# Mutations in an antibody Fv against a DUF1617 family protein

The target was a DUF1617 family protein, possibly a single domain of it.

Target sequence: MTKTIELQNADLVPTGNFLAGLKLKGKASRGRTKLIKLLEAKNKEYNEDREEIRDPYFLHDDKGNRVTKDNNYVLKDETKGSDLNKELADLAKEKAVIEFTEYSEKLQALYEALANYDYELSNTDALVYDLLMDELENDFEKEGK

Starting Fv, with each chain numbered sequentially: VH: DVQLQESGPSLVKPSQTLSLTCSVTGDSGNSWYNSWIRKFPGNRLEYMGYVMLSGSTYYNPSLKSRISITRDTSKNQYYLDLNSVTTEDTATYYCANLYYGYWGQGTLVTVSA VL: DIVLTQSPATLSVTPGNSVSLSCRASQSVVVSLHWYQQKSHESPRLLIKYASLRMSGIPSRFSGSGSGTDFTLSINSVETEDFGMYFCQQDFSQPYTFGGGTKLEIK

The two are predicted to dock like this:
Amino acid sequence: MTKTIELQNADLVPTGNFLAGLKLKGKASRGRTKLIKLLEAKNKEYNEDREEIRDPYFLHDDKGNRVTKDNNYVLKDETKGSDLNKELADLAKEKAVIEFTEYSEKLQALYEALANYDYELSNTDALVYDLLMDELENDFEKEGK
Amino acid sequence: DVQLQESGPSLVKPSQTLSLTCSVTGDSGNSWYNSWIRKFPGNRLEYMGYVMLSGSTYYNPSLKSRISITRDTSKNQYYLDLNSVTTEDTATYYCANLYYGYWGQGTLVTVSA
Amino acid sequence: DIVLTQSPATLSVTPGNSVSLSCRASQSVVVSLHWYQQKSHESPRLLIKYASLRMSGIPSRFSGSGSGTDFTLSINSVETEDFGMYFCQQDFSQPYTFGGGTKLEIK
């Protein structure tokens, strides 16, 4: 059975930062490290996809370099700025699917450690904790139903 | 508490490489994510890039291939290299963890012949 | 890049009065908009994260609101220690960007 975590692209970096700050031991810590690597791979894809969307909107010179003015890239057509912004917003909201089936035991240990996490979470960490736990509960609590 | 501090030369000549170090101290051993940001004269801020715990990086395309951000986990330090500088690179440079809102004090680097 | 436009560029205020600072994004950042204060010769201080979440240690006179493209930082009953620069920052989409800032100064 395939096991996945689905996060908006915009949440990839915050989730990585949250995980890096956790105080974990043993298998749970190895699960955290593996999940961070999977998130980083998706974040690299997200950044590449962003550039594929952005590049056609910008003015380029004769050598193919993006033209700048006042340290900003110049749009070919200023009336298309809102279209570009919409596409980028839509991409940021798209779900990155992180498959972890072959690492299920490590991520189960991570999930259990997070479910019993005995340290205070900052307001920022608490938001990311909720996002991540909702996804892990779908994978690990479904089996208990 | 976490403390970040930038260090490096305050004057760099055009065409040289600007190299800065961010030293991280305090209760931040589990958060090895660092960004570099610079503030130009006139108070405009530019996000330069980050390095993550694994060494994976992101660089602002506006800096093209001139930028390199690296880390040394044994020293809890992060490094910025910016190649082929011009006077337009004169700025105050900050290292920061933007997720928690921790910033260094900033270091002014002037690029002048 | 997402452009953050702050207005006004300068706000002159008598201590005790209330003010609102505007940040407008060129595209929706949902709630991934954060507010900083920076006084002369100091590092930036994070005040509000995710549009409305006040950071620990920040006085209750600071509050944030908004979502999407229009965001507001409010300071009720400005104190003399509040004068300085305020800027917004988005981390919704790379490259992360900052607003041009609003200078809050004594009237």
């Amino acid at each position: 059975m395939t096991k996945t975590i689905e996060l908006q692209n915009a949440d990839l970096v915050p989730t990585g930062n949250f995980l890096a700050g956790l105080k974990l031991k043993g298998k749970a810590s190895r699960g955290r490290t593996k999940l961070i690597k999977l998130l980083e791979a998706k974040n690299k894809e997200y950044n590449e996809d962003r550039e594929e969307i952005r590049d056609p909107y910008f003015l380029h010179d004769d050598k193919g370099n993006r033209v700048t003015k006042d340290n900003n890239y110049v749009l070919k057509d200023e009336t298309k700025g809102s279209d570009l912004n919409k596409e980028l917003a839509d991409l940021a909201k798209e779900k990155a699917v992180i498959e972890f089936t072959e690492y299920s035991e490590k991520l189960q240990a991570l999930y259990e450690a997070l479910a019993n996490y005995d340290y205070e979470l900052s307001n920022t960490d608490a938001l990311v904790y909720d996002l991540l736990m909702d996804e892990l509960e779908n994978d690990f609590e479904k089996e208990g139903k | 508490d976490v403390q970040l501090q930038e260090s490096g030369p305050s004057l760099v000549k055009p065409s040289q490489t600007l190299s800065l170090t961010c030293s991280v101290t305090g209760d931040s051993g589990n958060s090895w994510y660092n960004s570099w940001i610079r503030k130009f004269p006139g108070n405009r801020l530019e996000y330069m890039g980050y390095v993550m715990l694994s060494g994976s990086t992101y660089y602002n395309p506006s800096l093209k291939s001139r930028i390199s951000i690296t880390r040394d986990t044994s020293k809890n330090q992060y490094y910025l290299d910016l190649n082929s500088v011009t006077t337009e690179d004169t700025a105050t440079y900050y290292c920061a963890n933007l997720y928690y809102g921790y910033w260094g004090q900033g270091t002014l680097v002037t690029v002048s012949a | 890049d997402i452009v953050l436009t702050q207005s006004p560029a300068t706000l002159s205020v008598t201590p005790g009065n209330s003010v609102s600072l505007s940040c407008r994004a060129s595209q929706s950042v949902v709630v991934s908009l954060h507010w900083y204060q920076q006084k002369s010769h100091e590092s930036p201080r994070l005040l509000i994260k995710y549009a409305s979440l006040r950071m620990s240690g920040i006085p209750s006179r600071f509050s944030g609101s908004g979502s999407g493209t229009d965001f507001t930082l409010s300071i009720n009953s400005v104190e003399t220690e509040d004068f300085g620069m305020y800027f917004c920052q988005q981390d919704f989409s790379q490259p992360y960007t900052f607003g041009g800032g609003t200078k809050l100064e004594i009237k």

Nothing here was measured; all structures and effects on binding are computed predictions.

## 1. Heavy-chain N30V and S54N

The first design introduced heavy-chain N30V and S54N, and predicted affinity worsened. Asn30, in CDR-H1, had only grazed target Ala20 and Gly21, whereas Ser54, in CDR-H2, had hydrogen-bonded to target Glu40. The variant could not be placed with confidence. The longer asparagine may have spoiled that bond, but the two mutations were not separated.

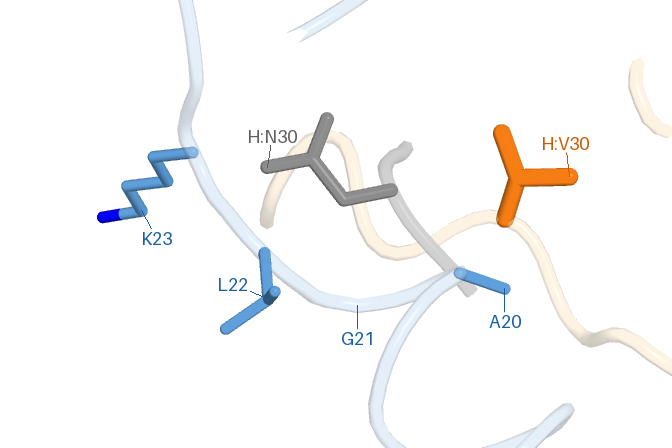
Heavy-chain N30V near target Ala20, Gly21, Leu22 and Lys23, with the old side chain in gray, the new one in orange and target residues in blue. Here and below, any dashes link polar atoms that lie close in one sampled model; a bond that most other predictions lack is treated as absent in the text.

## 2. Heavy-chain N30S and N97L

The variant carrying heavy-chain N30S and N97L was predicted to be a severely impaired binder. Its position on the target was uncertain. Asn97, in CDR-H3, had lightly touched target Asn17, and leucine cannot offer the same polar pairing. Both asparagines had made only marginal contacts, however, which did not explain so large a decline.

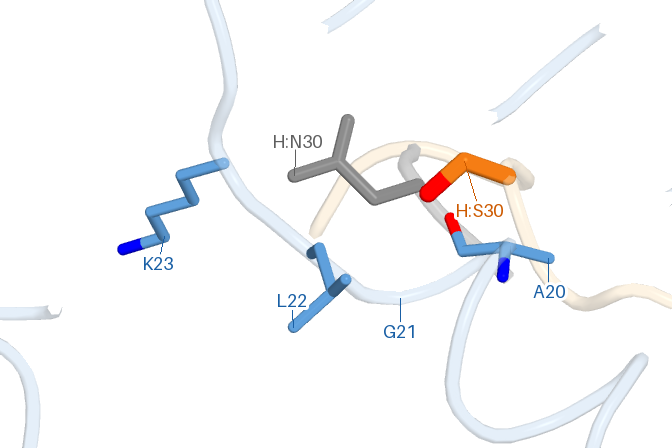
Heavy-chain N30S, laid onto the earlier design's pose, near target Ala20, Gly21, Leu22 and Lys23.

## 3. Heavy-chain S31M and light-chain V30E

Heavy-chain S31M with light-chain V30E made the binder inferior to the running best in predicted binding. In CDR-L1, Glu30 formed a salt bridge with target Lys93, where valine had made no lasting contact. In CDR-H1, Met31 gave up the serine's faint contact with target Ala20.

Meanwhile, heavy-chain Tyr100 lost its packing and hydrogen bond with target Asp125 and bonded to the backbone of target Asn17 instead. That exchange may have outweighed the new salt bridge.

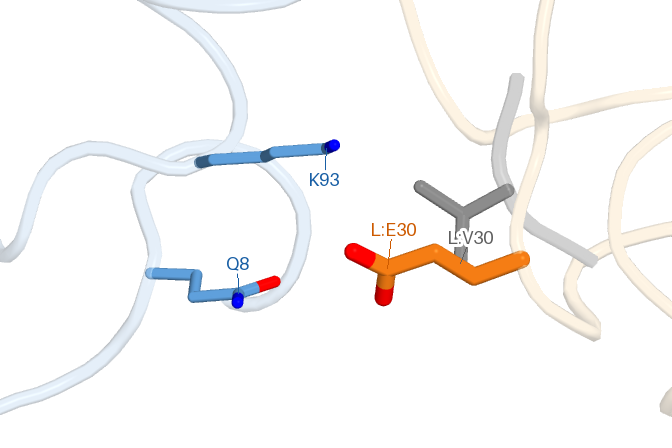
Light-chain V30E beside target Gln8 and Lys93.

## 4. Heavy-chain S56N and Y58F

Under heavy-chain S56N and Y58F, computed affinity hardly moved. Neither CDR-H2 position had been in steady contact, and Asn56 and Phe58 merely brushed target Glu40 and Asn47, respectively. These apparently peripheral sites tolerated the pair, and the starting design remained the running best.

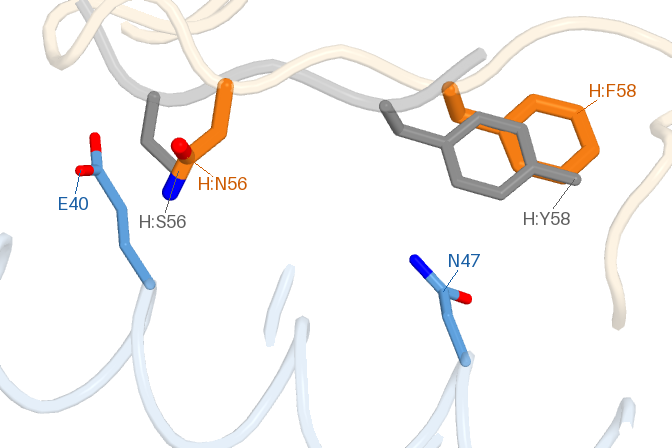
Heavy-chain S56N and Y58F with target Glu40 and Asn47.

## 5. Light-chain L53F

With light-chain L53F applied, predicted binding was reduced. The CDR-L2 leucine had just reached target Asn123 and Leu127, and the larger ring packed against both. Heavy-chain Pro61 also gained packing on target Arg54, as did light-chain Phe92 on target Lys93.

Yet heavy-chain Tyr100 again left target Asp125 for the Asn17 backbone. In this background, the added packing seemingly failed to repay the loss at the aspartate.

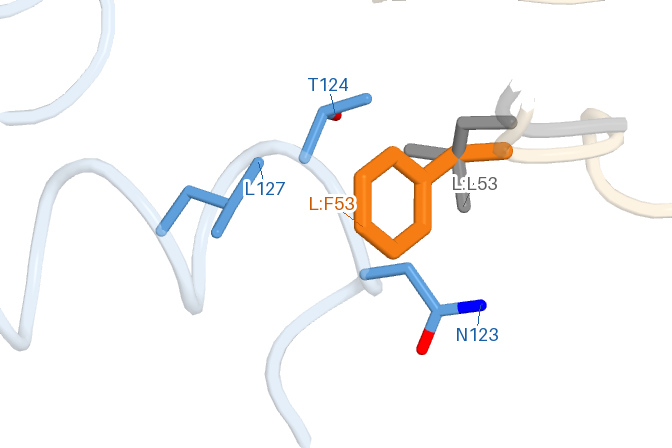
Light-chain L53F beside target Asn123, Thr124 and Leu127.

## 6. Heavy-chain W32Y and light-chain S32A

When heavy-chain W32Y was combined with light-chain S32A, modelled engagement with the target intensified. The CDR-H1 tryptophan had found no stable contact, but tyrosine packed against target Gly16, Asn17, Ala20 and Ile36. Glycine and alanine leave room on a helix surface, and the smaller ring plausibly fitted there better.

Light-chain position 32, in CDR-L1, lacked steady contact before and after. The contacts thus pointed to the tyrosine, although it was not tested alone. Both mutations were carried forward.

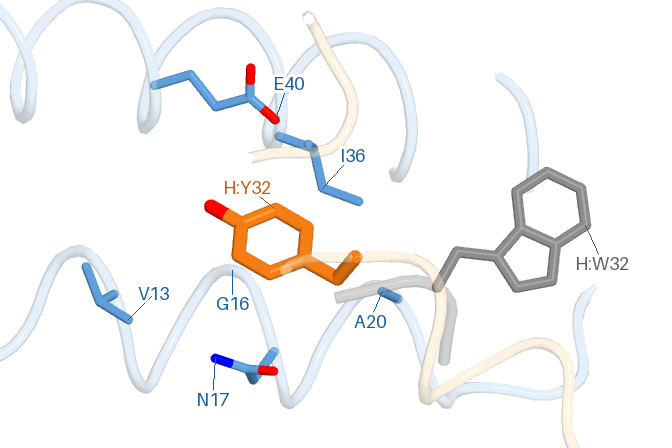
Heavy-chain W32Y among target Val13, Gly16, Asn17, Ala20, Ile36 and Glu40.

## 7. Heavy-chain Y33K and M52F

The next design introduced heavy-chain Y33K and M52F, and predicted affinity worsened sharply. Tyr33, in CDR-H1, had rested on target Val13 and Asn17, and Met52, in CDR-H2, on target Glu40 and Asn43. No reliable pose emerged. A long, positive lysine may have suited the first site poorly, or a rigid ring may have crowded the space used by the flexible methionine.

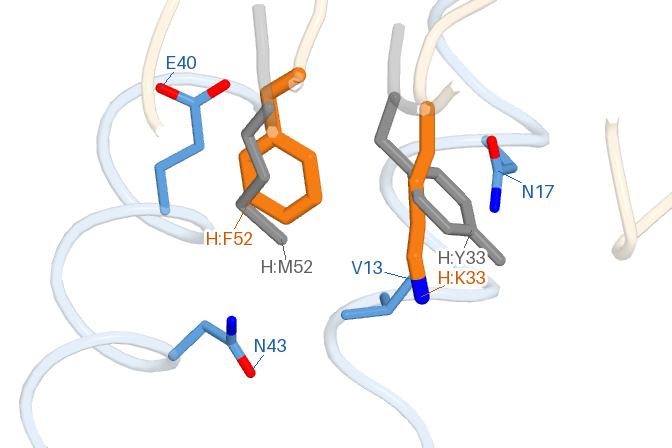
Heavy-chain M52F and Y33K with target Val13, Asn17, Glu40 and Asn43.

## 8. Heavy-chain Y50F and Y99N

The variant with heavy-chain Y50F and Y99N was judged a greatly impaired binder in the predictions. Its placement was unresolved. Y50F removed the hydroxyl from a CDR-H2 residue that had hydrogen-bonded to target Asn43.

Tyr99, in CDR-H3, had packed against target Pro14, Asn17, Phe18, Thr124 and Val128, while hydrogen-bonding to Asp125 and the Thr124 backbone. Asparagine is too small to fill such a site, making Y99N the likelier cause, though neither mutation was isolated.

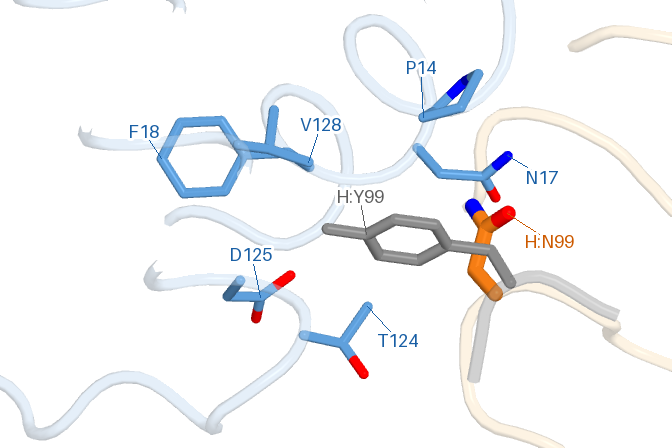
Heavy-chain Y99N, laid onto the earlier design's pose, among target Pro14, Asn17, Phe18, Thr124, Asp125 and Val128.

## 9. Light-chain Y50E

In terms of predicted binding, light-chain Y50E left the design far inferior to the running best. The CDR-L2 tyrosine had packed against target Leu127, whereas glutamate held no consistent contact. This single mutation suggested that the hydrophobic patch needed a broad, uncharged partner.

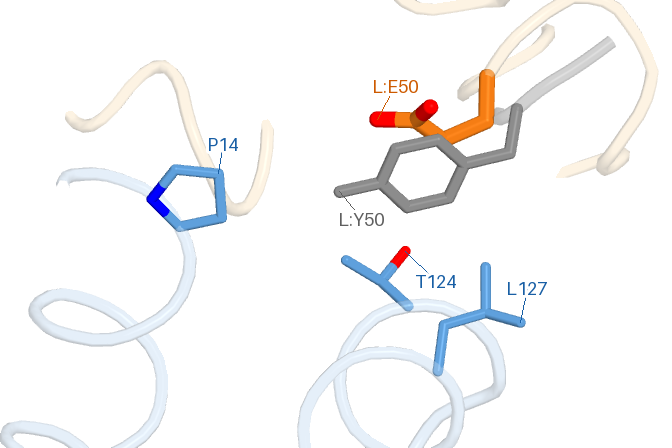
Light-chain Y50E near target Pro14, Thr124 and Leu127.

## 10. Heavy-chain S31V and Y33D

Under heavy-chain S31V and Y33D, computed affinity moved upward. Position 31 made no steady contact as either serine or valine. Asp33 replaced the tyrosine's packing on target Val13 and Asn17 with a hydrogen bond to Asn17, while heavy-chain Tyr99 lost its bond to the target's Thr124 backbone.

A ring was therefore dispensable at position 33. A short hydrogen-bond acceptor may suit the asparagine amide better than either tyrosine or the lysine of design 7, though valine's contribution remained unknown. Both mutations joined the running best.

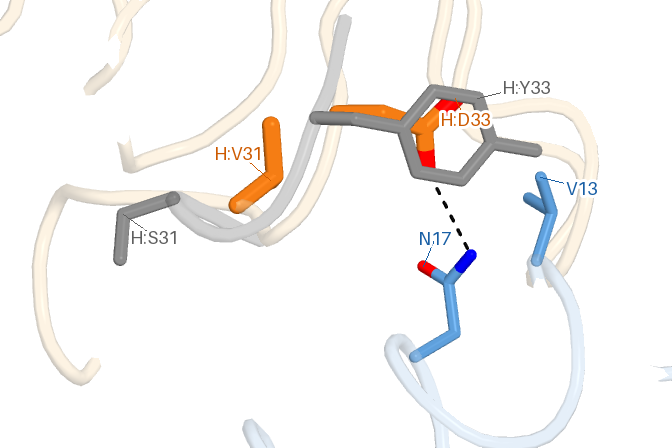
Heavy-chain Y33D and S31V with target Val13 and Asn17.

## 11. Heavy-chain Y100R

With heavy-chain Y100R applied, predicted binding was enhanced. The CDR-H3 tyrosine had hydrogen-bonded to target Asp125. Arginine formed a salt bridge there and also bonded to the target's Asn17 backbone, while light-chain Tyr50 gained packing on target Thr124.

In designs 3 and 5, tyrosine had traded one of these partners for the other. Arginine's positive charge and multiple hydrogen-bond donors presumably let it hold both. The mutation was retained.

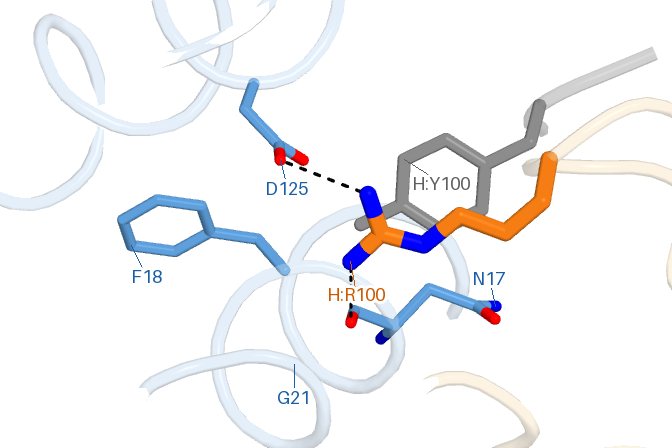
Heavy-chain Y100R among target Asn17, Phe18, Gly21 and Asp125.

## 12. Light-chain L53F and Q94E

With light-chain L53F and Q94E, modelled engagement faded. Leu53 by now packed against target Asn123 and Leu127, so phenylalanine added no new partner. In CDR-L3, Gln94 had made a backbone hydrogen bond to target Arg50. Glutamate instead packed against Arg50, formed a salt bridge with it and hydrogen-bonded to target Tyr46.

Heavy-chain Met52 and Tyr58 gained packing on target Asn43 and Arg50, respectively. However, the hydrogen bonds from heavy-chain Tyr50 to target Asn47 and from light-chain Ser93 to Arg50 disappeared. The new charge may have disturbed a well-arranged polar network.

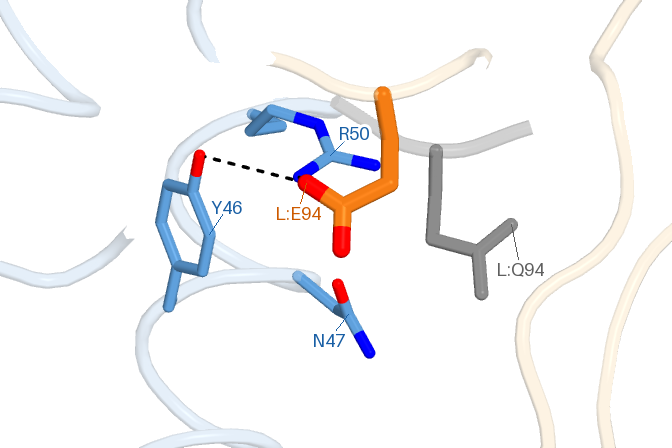
Light-chain Q94E beside target Tyr46, Asn47 and Arg50.

## 13. Heavy-chain N30R and light-chain Q94E

This design paired heavy-chain N30R with light-chain Q94E, and predicted affinity worsened. Arg30 lost the asparagine's slight contact with target Gly21, while heavy-chain Tyr32 gained packing on target Val13. Glu94 again packed and formed a salt bridge with target Arg50, but its backbone bond now went to target Arg54.

Both designs containing Q94E thus fared worse, which cast suspicion on it without isolating it. Exposed salt bridges often gain little, because both charges must shed water.

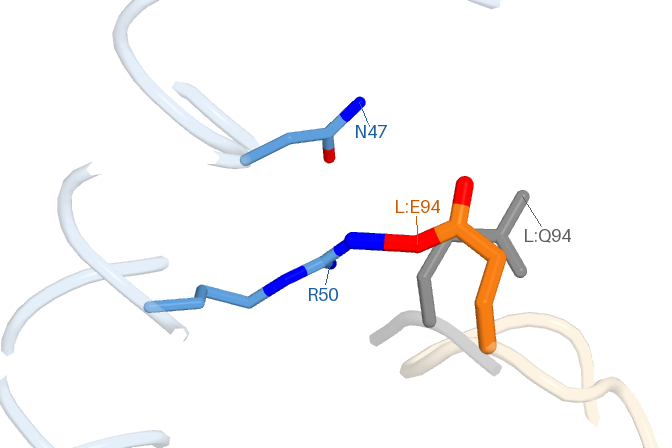
Light-chain Q94E beside target Asn47 and Arg50.

## 14. Light-chain V30L and L53F

The variant carrying light-chain V30L and L53F was predicted to be a roughly equivalent binder. Leu30 skimmed target Gln8 as well as the Lys93 that valine had touched. Phe53 kept the leucine's partners, target Asn123 and Leu127. The extra bulk brought no evident benefit, and neither mutation was kept.

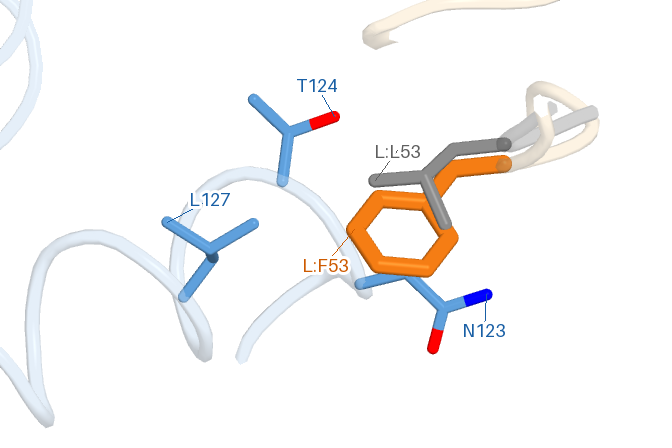
Light-chain L53F with target Asn123, Thr124 and Leu127.

## What the predictions favored

The best design overall was design 11, which carried heavy-chain S31V, W32Y, Y33D and Y100R with light-chain S32A. It was predicted to bind far better than the starting Fv, and its interface was modelled with confidence.

Final sequence: VH: DVQLQESGPSLVKPSQTLSLTCSVTGDSGNVYDNSWIRKFPGNRLEYMGYVMLSGSTYYNPSLKSRISITRDTSKNQYYLDLNSVTTEDTATYYCANLYRGYWGQGTLVTVSA VL: DIVLTQSPATLSVTPGNSVSLSCRASQSVVVALHWYQQKSHESPRLLIKYASLRMSGIPSRFSGSGSGTDFTLSINSVETEDFGMYFCQQDFSQPYTFGGGTKLEIK

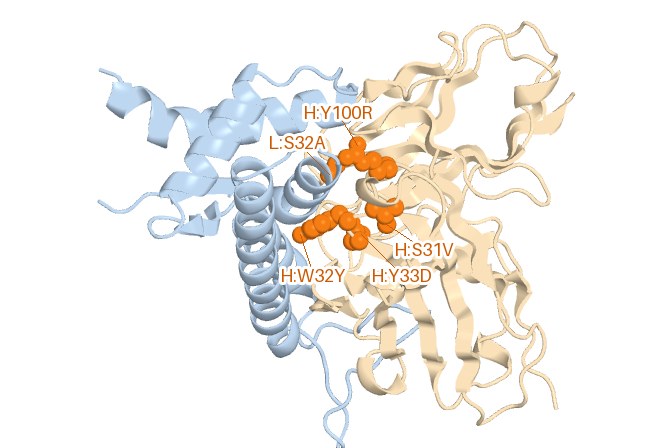
The final complex, with the target in pale blue, the binder in pale orange and side chains that differ from the start as orange spheres.

The predictions favored a heavy chain organized around target Asn17 and Asp125. Asp33 and Asn97 supplied short polar partners for Asn17, while Arg100 linked its backbone to the acidic Asp125. Tyr99 provided a large ring with a hydrogen-bonding tip, and Tyr32 covered the surface around target Gly16 and Ala20. Heavy-chain Tyr50 and Ser54 offered hydroxyls to target Asn43, Asn47 and Glu40, with flexible Met52 packing alongside.

On the light chain, the favored residues were aromatic Tyr50 and aliphatic Leu53 against target Leu127, and Phe92 against target Ala10, Ala89 and Ala92. Neutral, polar Ser93 and Gln94 served target Arg50, and framework Asp1 paired with target Arg54.

The clearest mutation to avoid was glutamate at light-chain position 50, and phenylalanine at light-chain position 53 never yielded a gain. Evidence from paired mutations also argued against shrinking heavy-chain Tyr99, making heavy-chain Asn97 hydrophobic, combining heavy-chain Y33K with M52F, or adding acidic residues at light-chain positions 30 and 94. New contacts were generally favored when they strengthened the region around target Asn17 while preserving the hold on Asp125.